# Editing a minibinder against an Aneurinibacillus NIPSNAP domain

The surface covered by this 64-residue minibinder lay on a NIPSNAP domain-containing protein from Aneurinibacillus. It comprised one face of a helix and, alongside it, a glycine-rich loop with short helical stretches on either side. The structures here were computed, and every effect on binding is likewise a prediction, not a measurement.

Target sequence: MNWIQVFAEYKIIPEKRGEYLQKIKDIAIAMEKIGARNFVLQEGVDQPGLFVEMFHVPTVEAYRKIKRKRCEETGTSGGFWQSINDCIVAGTNRLNMWAFAPVDIDGSGE

Starting binder: PENLTPAEREEAADRLFDQIMRYVDRGDVARARRVLRQAERLAPDAFELEFFRVQVRRAEERAQ

Here is the predicted structure of the unmutated complex.
């Protein structure tokens, strides 16, 4: 109901594209266990190798934990997030991640 | 996995996850499998385990 839409943007090292695509699929499946849903991956039409991934999580707390592990606590993510962060041009320095909450614009949504 | 706090258990599991990927990347399937079993015993409820099971399975397939 109050699903948080997560957005992550980064550029992938061209030589690691195949590795990245396989690993991000495996990660998306594993994240379903913590409530992640509706995974979508898109690539820039004007910027080949620039990816945008989107998914939903049930709470802001879930989003903040993922962002911390993925972007801010390098080394504490183990091999999980590091396995795709190693595919990102300039690593987590160029991993942009943010999230959106639903907005009730007509008083019907709660 | 004796008397670890939840945070200590998470950090220990993360170290095991790193080891799994190092062995997978080197093609050392036997050691990757052994470390995966250790991670499963230490943190059986870790959501990351399925990802590492897949990585080890893919490494097994490449070795055959």
């Amino acid at each position: 109901m109050n699903w948080i839409q997560v957005f992550a943007e980064y550029k992938i090292i061209p030589e690691k594209r195949g590795e990245y695509l396989q690993k991000i699929k495996d990660i998306a499946i594993a994240m379903e266990k913590i409530g992640a849903r509706n995974f979508v991956l898109q690539e820039g039409v004007d910027q080949p190798g620039l990816f945008v991934e989107m998914f939903h999580v049930p709470t802001v707390e879930a989003y903040r934990k993922i962002k911390r592990k993925r972007c801010e606590e390098t080394g504490t993510s183990g091999g999980f997030w590091q396995s795709i962060n190693d595919c990102i041009v300039a690593g987590t320095n160029r991993l942009n991640m943010w999230a959106f909450a639903p907005v009730d614009i007509d008083g019907s949504g709660e | 996995p004796e008397n670890l706090t939840p945070a200590e258990r998470e950090e220990a599991a993360d170290r095991l996850f790193d080891q799994i990927m190092r062995y997978v990347d080197r093609g050392d399937v036997a050691r990757a499998r052994r470390v995966l079993r250790q991670a499963e015993r230490l943190a059986p409820d870790a959501f990351e385990l399925e990802f590492f099971r897949v990585q080890v399975r893919r490494a097994e397939e490449r070795a055959q």

Binder helix 3 presented F47, F51 and F52 around target F80, while its Q55 and R58 reached target D26. From helix 1, E10 and D14 paired with target K69, and D18 and M21 rested on the loop at G78 and G79. Each design was compared with its parent, the best design up to that point.

## D18Q/R58E

Next to the parent, D18Q/R58E was predicted to bind far worse. Binder D18 had packed on target G78, and R58 had lain against Q22 while forming a salt bridge with D26. The variant had no reliable pose. A glutamate facing D26 would plausibly turn attraction into repulsion, although D18Q may have contributed.

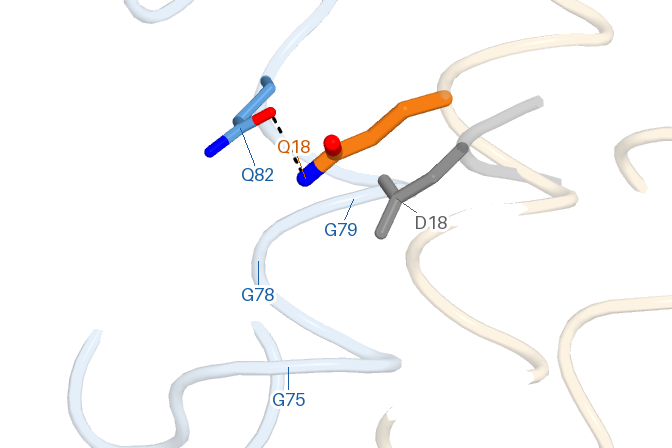
D18Q near target G75, G78, G79 and Q82, with the old side chain gray, the new one orange and target residues blue. These views use one predicted model apiece and draw its polar contacts as dashes; the text goes by what most predictions agree on, which may be fewer bonds.

## E10D/F52I

Should E10D/F52I be adopted, the model suggested, the target would be held much more weakly. No convincing complex emerged. Aspartate might fall short of target K69, which binder E10 had reached, and isoleucine lacks the flat ring that F52 had laid on G79 and F80.

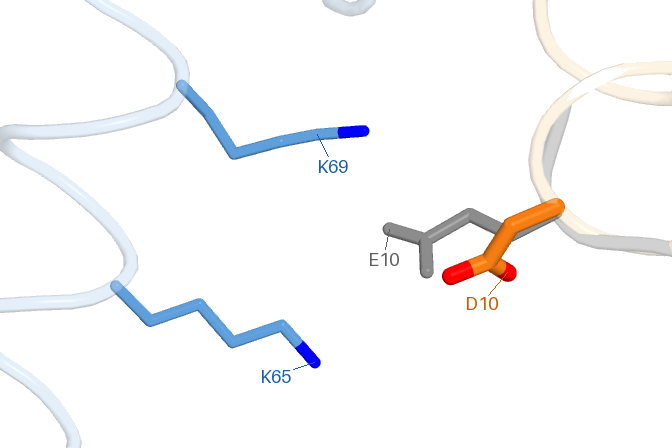
E10D, overlaid on the parent's pose, near target K65 and K69.

## E50T

Were the binder to take on E50T, the expected result would be an improvement in binding. Binder E50 had made no lasting contact, whereas T50 packed on target A30. Binder F47 also gained A30, and F51 gained K23. A small, uncharged side chain probably let the helices settle together around the alanine. This design became the parent.

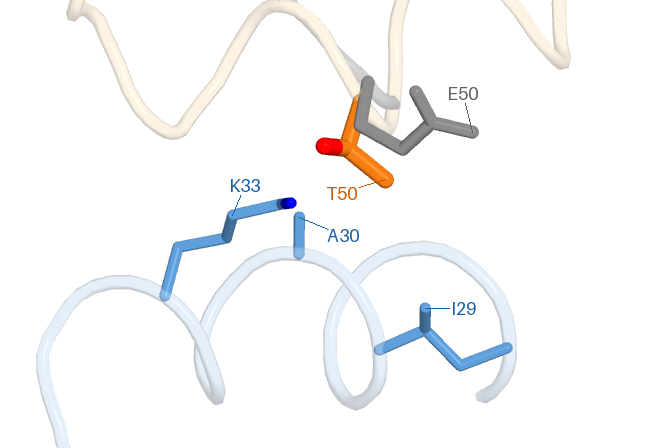
E50T beside target I29, A30 and K33.

## D14R

With D14R in place, predicted binding fell sharply, and the binder could not be placed with confidence. Binder D14 had formed a salt bridge with target K69 and touched G78. Arginine would bring a bulky positive group toward the lysine, a likely reason for the loss.

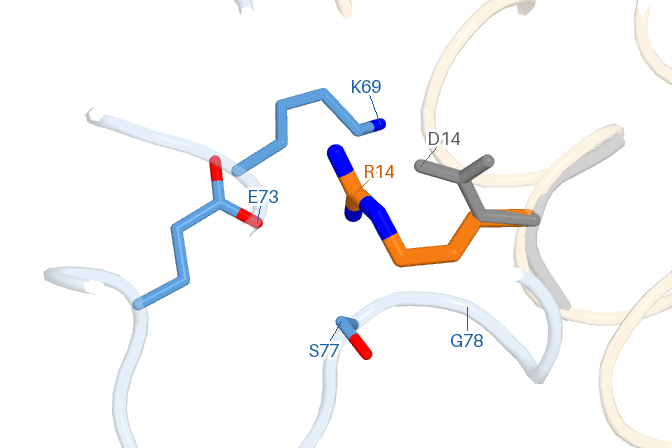
D14R, overlaid on the parent's pose, near target K69, E73, S77 and G78.

## T50E/F51Q

The model indicated that T50E/F51Q greatly weakened the interface. Binder T50 had touched target A30, and F51 had nestled among K23, D26, I27, F80 and S83. No dependable pose remained. Since the starting design had docked with E50, suspicion fell mainly on the exchange of a well-packed ring for polar glutamine.

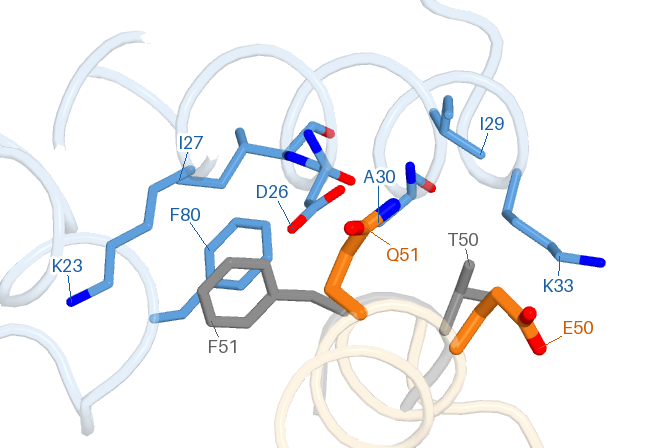
T50E/F51Q, overlaid on the parent's pose, with target residues including D26, I27, A30 and F80.

## E48I/F51Y

The E48I/F51Y variant lost much of its predicted affinity, and its placement was uncertain. Binder E48 and F51 had both packed on target F80. Tyrosine kept the ring but added a hydroxyl that might not fit, while isoleucine replaced a long, flexible side chain with a branched one. Either could have been responsible.

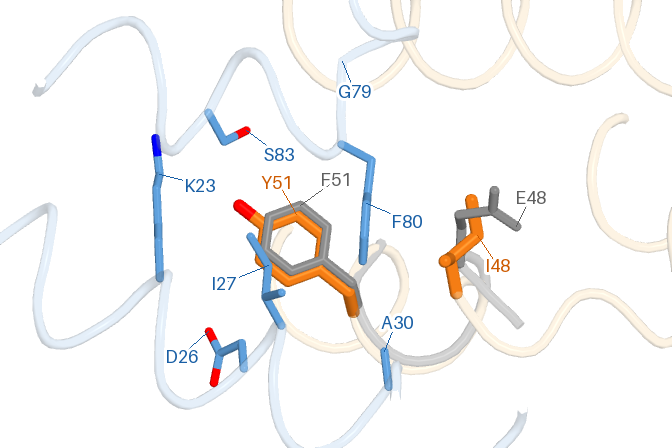
E48I/F51Y, overlaid on the parent's pose, with target residues including K23, I27, F80 and S83.

## Q55R/R58I

Compared with the parent, Q55R/R58I bound far worse in the model. Target D26 had received a hydrogen bond from binder Q55 and a salt bridge from R58. Isoleucine can supply neither, and with no credible pose there was no sign that an arginine one turn earlier could take over.

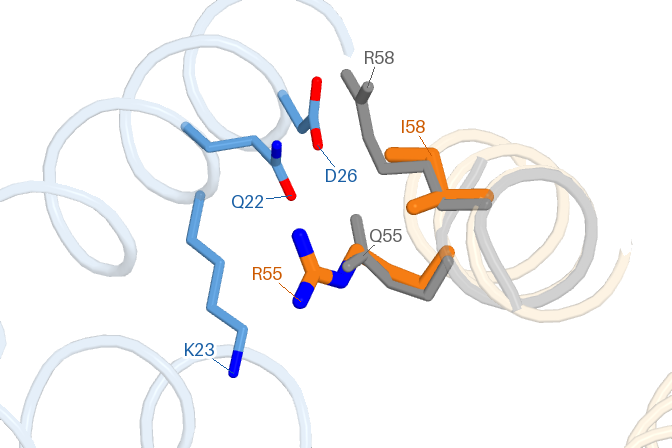
Q55R/R58I, overlaid on the parent's pose, near target Q22, K23 and D26.

## F52L

Adopting F52L was predicted to loosen the hold on the target greatly, leaving no well-defined complex. Binder F52 had covered target G79 and F80. Leucine is also hydrophobic, so the loss suggested a need for the ring's size or flatness, which suits the exposed backbone of a glycine.

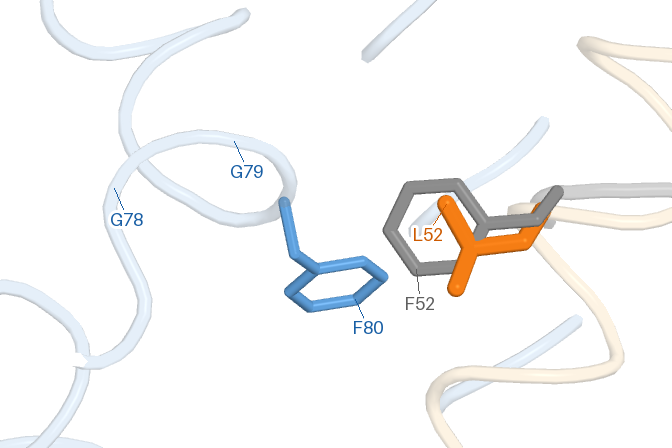
F52L beside target G78, G79 and F80.

## F47Y/Q55K

Taking on F47Y/Q55K brought a large computed loss of binding. Binder F47 had packed among target A30, M31, K33, I34 and F80, while Q55 had hydrogen-bonded to D26. A hydroxyl might sit poorly in that largely nonpolar patch, and lysine might miss the glutamine's geometry, but the pose was too uncertain to tell.

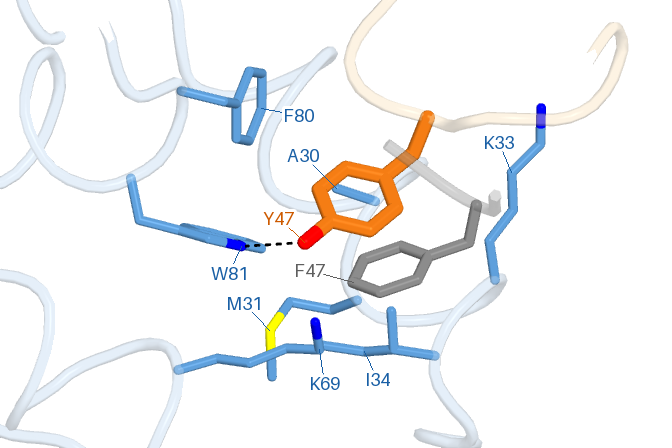
F47Y among target residues including A30, M31, K33, I34 and F80.

## F17D/F51H

With F17D/F51H, modelled binding dropped steeply and no trustworthy pose was found. Binder F17 had rested on target G78, and F51 against I27 and F80. Both edits made a hydrophobic contact more polar, and the aspartate may also have disturbed the binder's own packing.

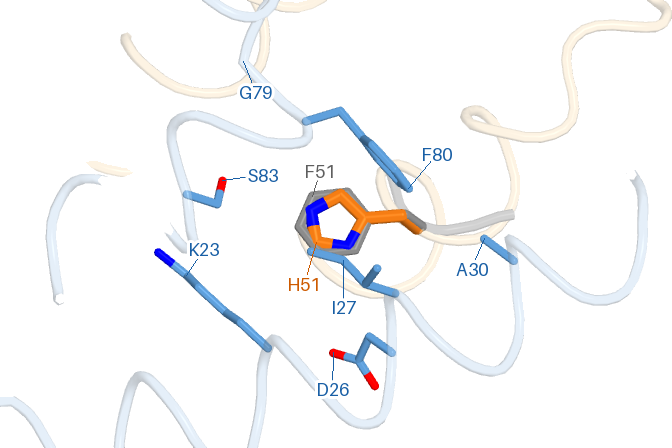
F51H, overlaid on the parent's pose, with target residues including D26, I27, F80 and S83.

## F51V/R58F

According to the model, F51V/R58F severely weakened the interface, and docking became ambiguous. Valine could hardly span the space binder F51 had filled between target K23 and F80. Phenylalanine at 58, meanwhile, had no charge to offer D26.

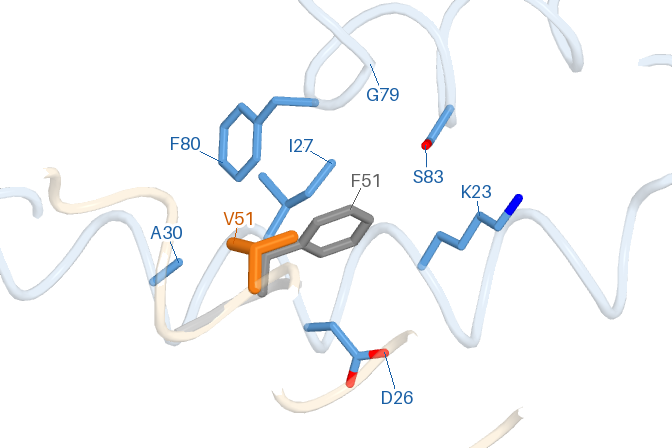
F51V, overlaid on the parent's pose, with target residues including K23, I27, F80 and S83.

## F17Y/F51I

The F17Y/F51I variant was expected to lose a great deal of affinity. It found no settled position on the target. Isoleucine preserved the hydrophobicity of binder F51 but perhaps not its fit against target I27 and F80, and the hydroxyl added at 17, near G78, could also have mattered.

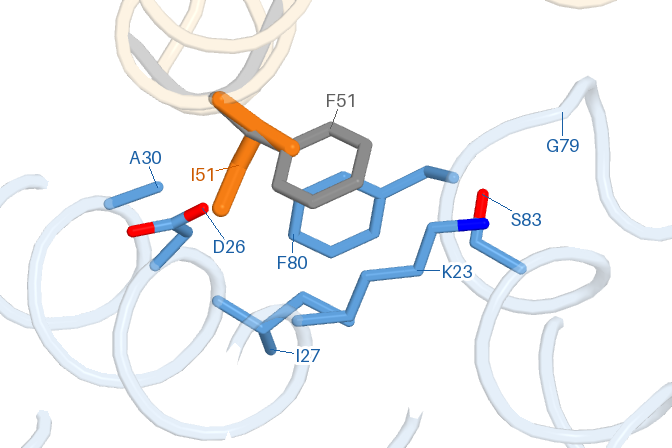
F51I, overlaid on the parent's pose, with target residues including K23, I27, F80 and S83.

## F17W/F47D

Beside the parent, F17W/F47D was a far poorer predicted binder. Binder W17 touched target G79 instead of G78, and D47 kept only I34 from the phenylalanine's broad patch. Binder D14 and D18 gained backbone hydrogen bonds to Q82, and M21 moved from G79 to S83, while D18 lost G78 and T50 lost A30. The binder seemed to have slid, though neither edit could be blamed alone.

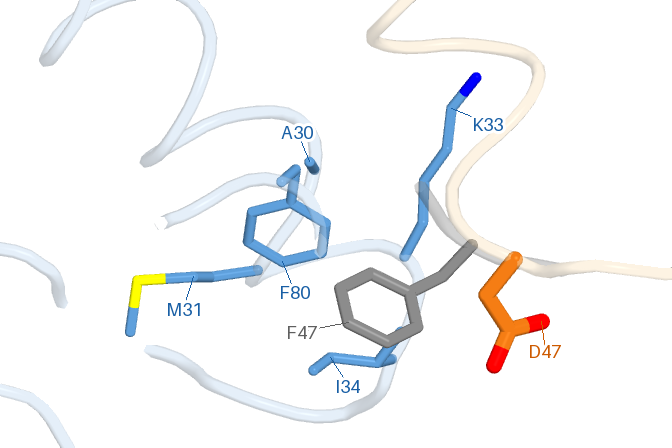
F47D beside target A30, M31, K33, I34 and F80.

## M21L/F47M

If M21L/F47M were adopted, the predicted grip would be much weaker. Binder M21 had lain on target G79, and F47 had bridged the A30–I34 stretch and F80. Both replacements were hydrophobic, yet no reliable complex formed, suggesting that shape mattered at one or both sites.

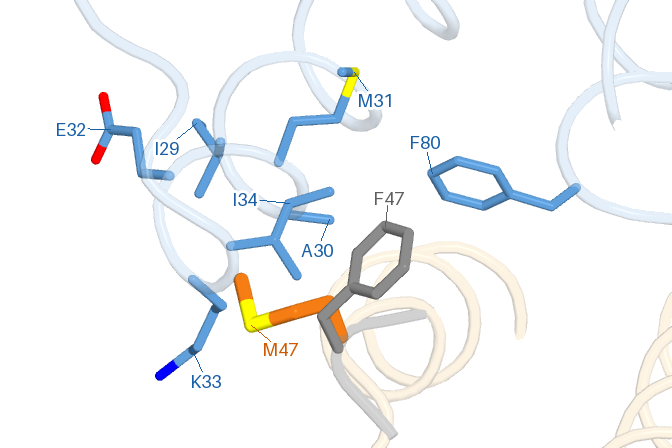
F47M, overlaid on the parent's pose, with target residues including A30, K33, I34 and F80.

## F47P

Giving the binder F47P led to a large predicted loss of binding. Proline retained target K33 and I34 but lost A30, M31 and F80. Binder D18 left G78, T50 left A30, and M21 shifted from G79 to S83. Binder E48 gained a salt bridge with K69, but D25 came close to the like-charged target D86. The ring at 47 apparently helped hold the whole binder in register.

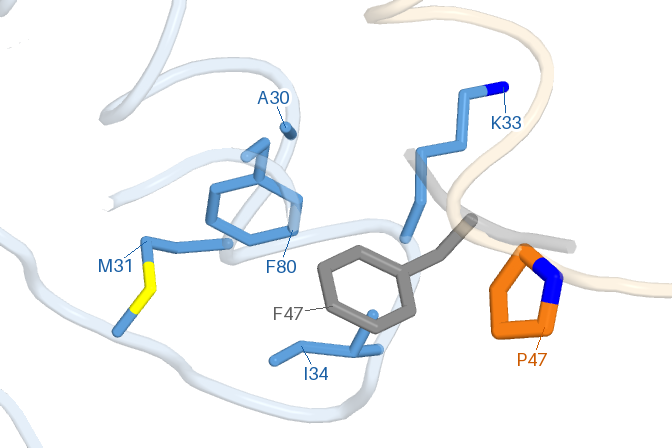
F47P beside target A30, M31, K33, I34 and F80.

## R58N

With R58N present, computed binding fell a long way. Binder R58 had packed on target Q22 and paired with D26, whereas asparagine only grazed them. This lone edit pointed to a need for arginine's reach, its charge, or both.

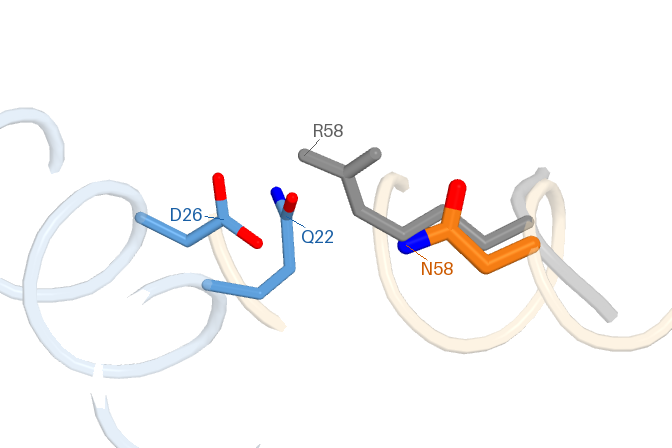
R58N near target Q22 and D26.

## D18E/V54R

The model showed D18E/V54R strengthening the interface. Binder E18 kept the packing on target G78 and added a backbone-to-backbone hydrogen bond with it. V54 had simply touched D26, while R54 also formed a salt bridge with it and packed on I29. Binder T50 gained I29 and Q55 a hydrogen bond to Q22, though F47 lost M31. Arginine's long stem and charged tip plausibly suited the neighboring isoleucine and aspartate, but the two edits were never separated. Both were carried forward.

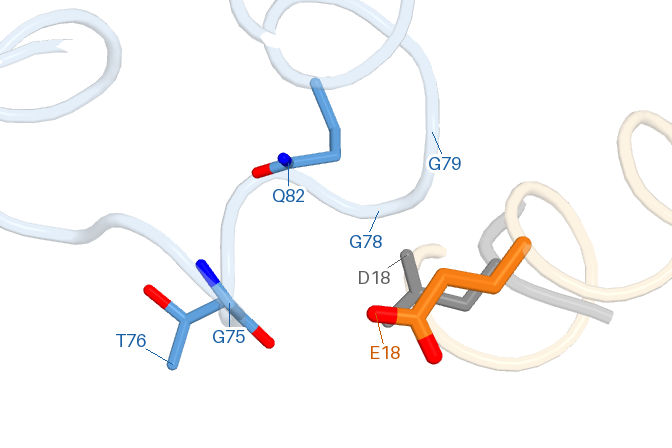
D18E near target G75, T76, G78, G79 and Q82.

## The resulting binder

The best design overall was E50T with D18E/V54R. It was predicted to bind far better than the start, with a confidently modelled interface.

Final binder: PENLTPAEREEAADRLFEQIMRYVDRGDVARARRVLRQAERLAPDAFELTFFRRQVRRAEERAQ

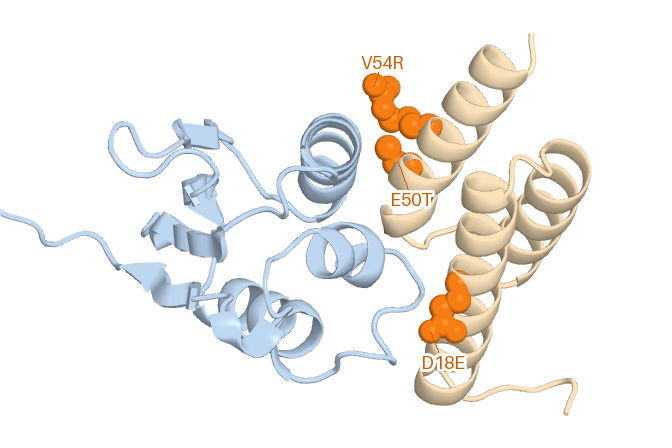
The final complex, with the target pale blue, the binder pale orange and side chains that differ from the start shown as orange spheres.

## What this target wants

The predictions favored phenylalanines at binder positions 47, 51 and 52, clustered around target F80 and extending to I27, I34 and G79. Single edits supported this at 47 and 52, while the evidence at 51 came from paired edits. A small, uncharged threonine at 50 suited target A30.

Around that core, they favored complementary charge: D14 toward target K69, and long R58 toward D26, despite its closeness to K25. Binder E10 at K69, R54 and Q55 at D26, and F17, E18 and M21 along the glycine loop completed the interface, although none was tested alone.

The changes to avoid, on these predictions, were reversing the charge at 14, putting a short neutral residue at 58, and replacing the central rings, even with another hydrophobic side chain.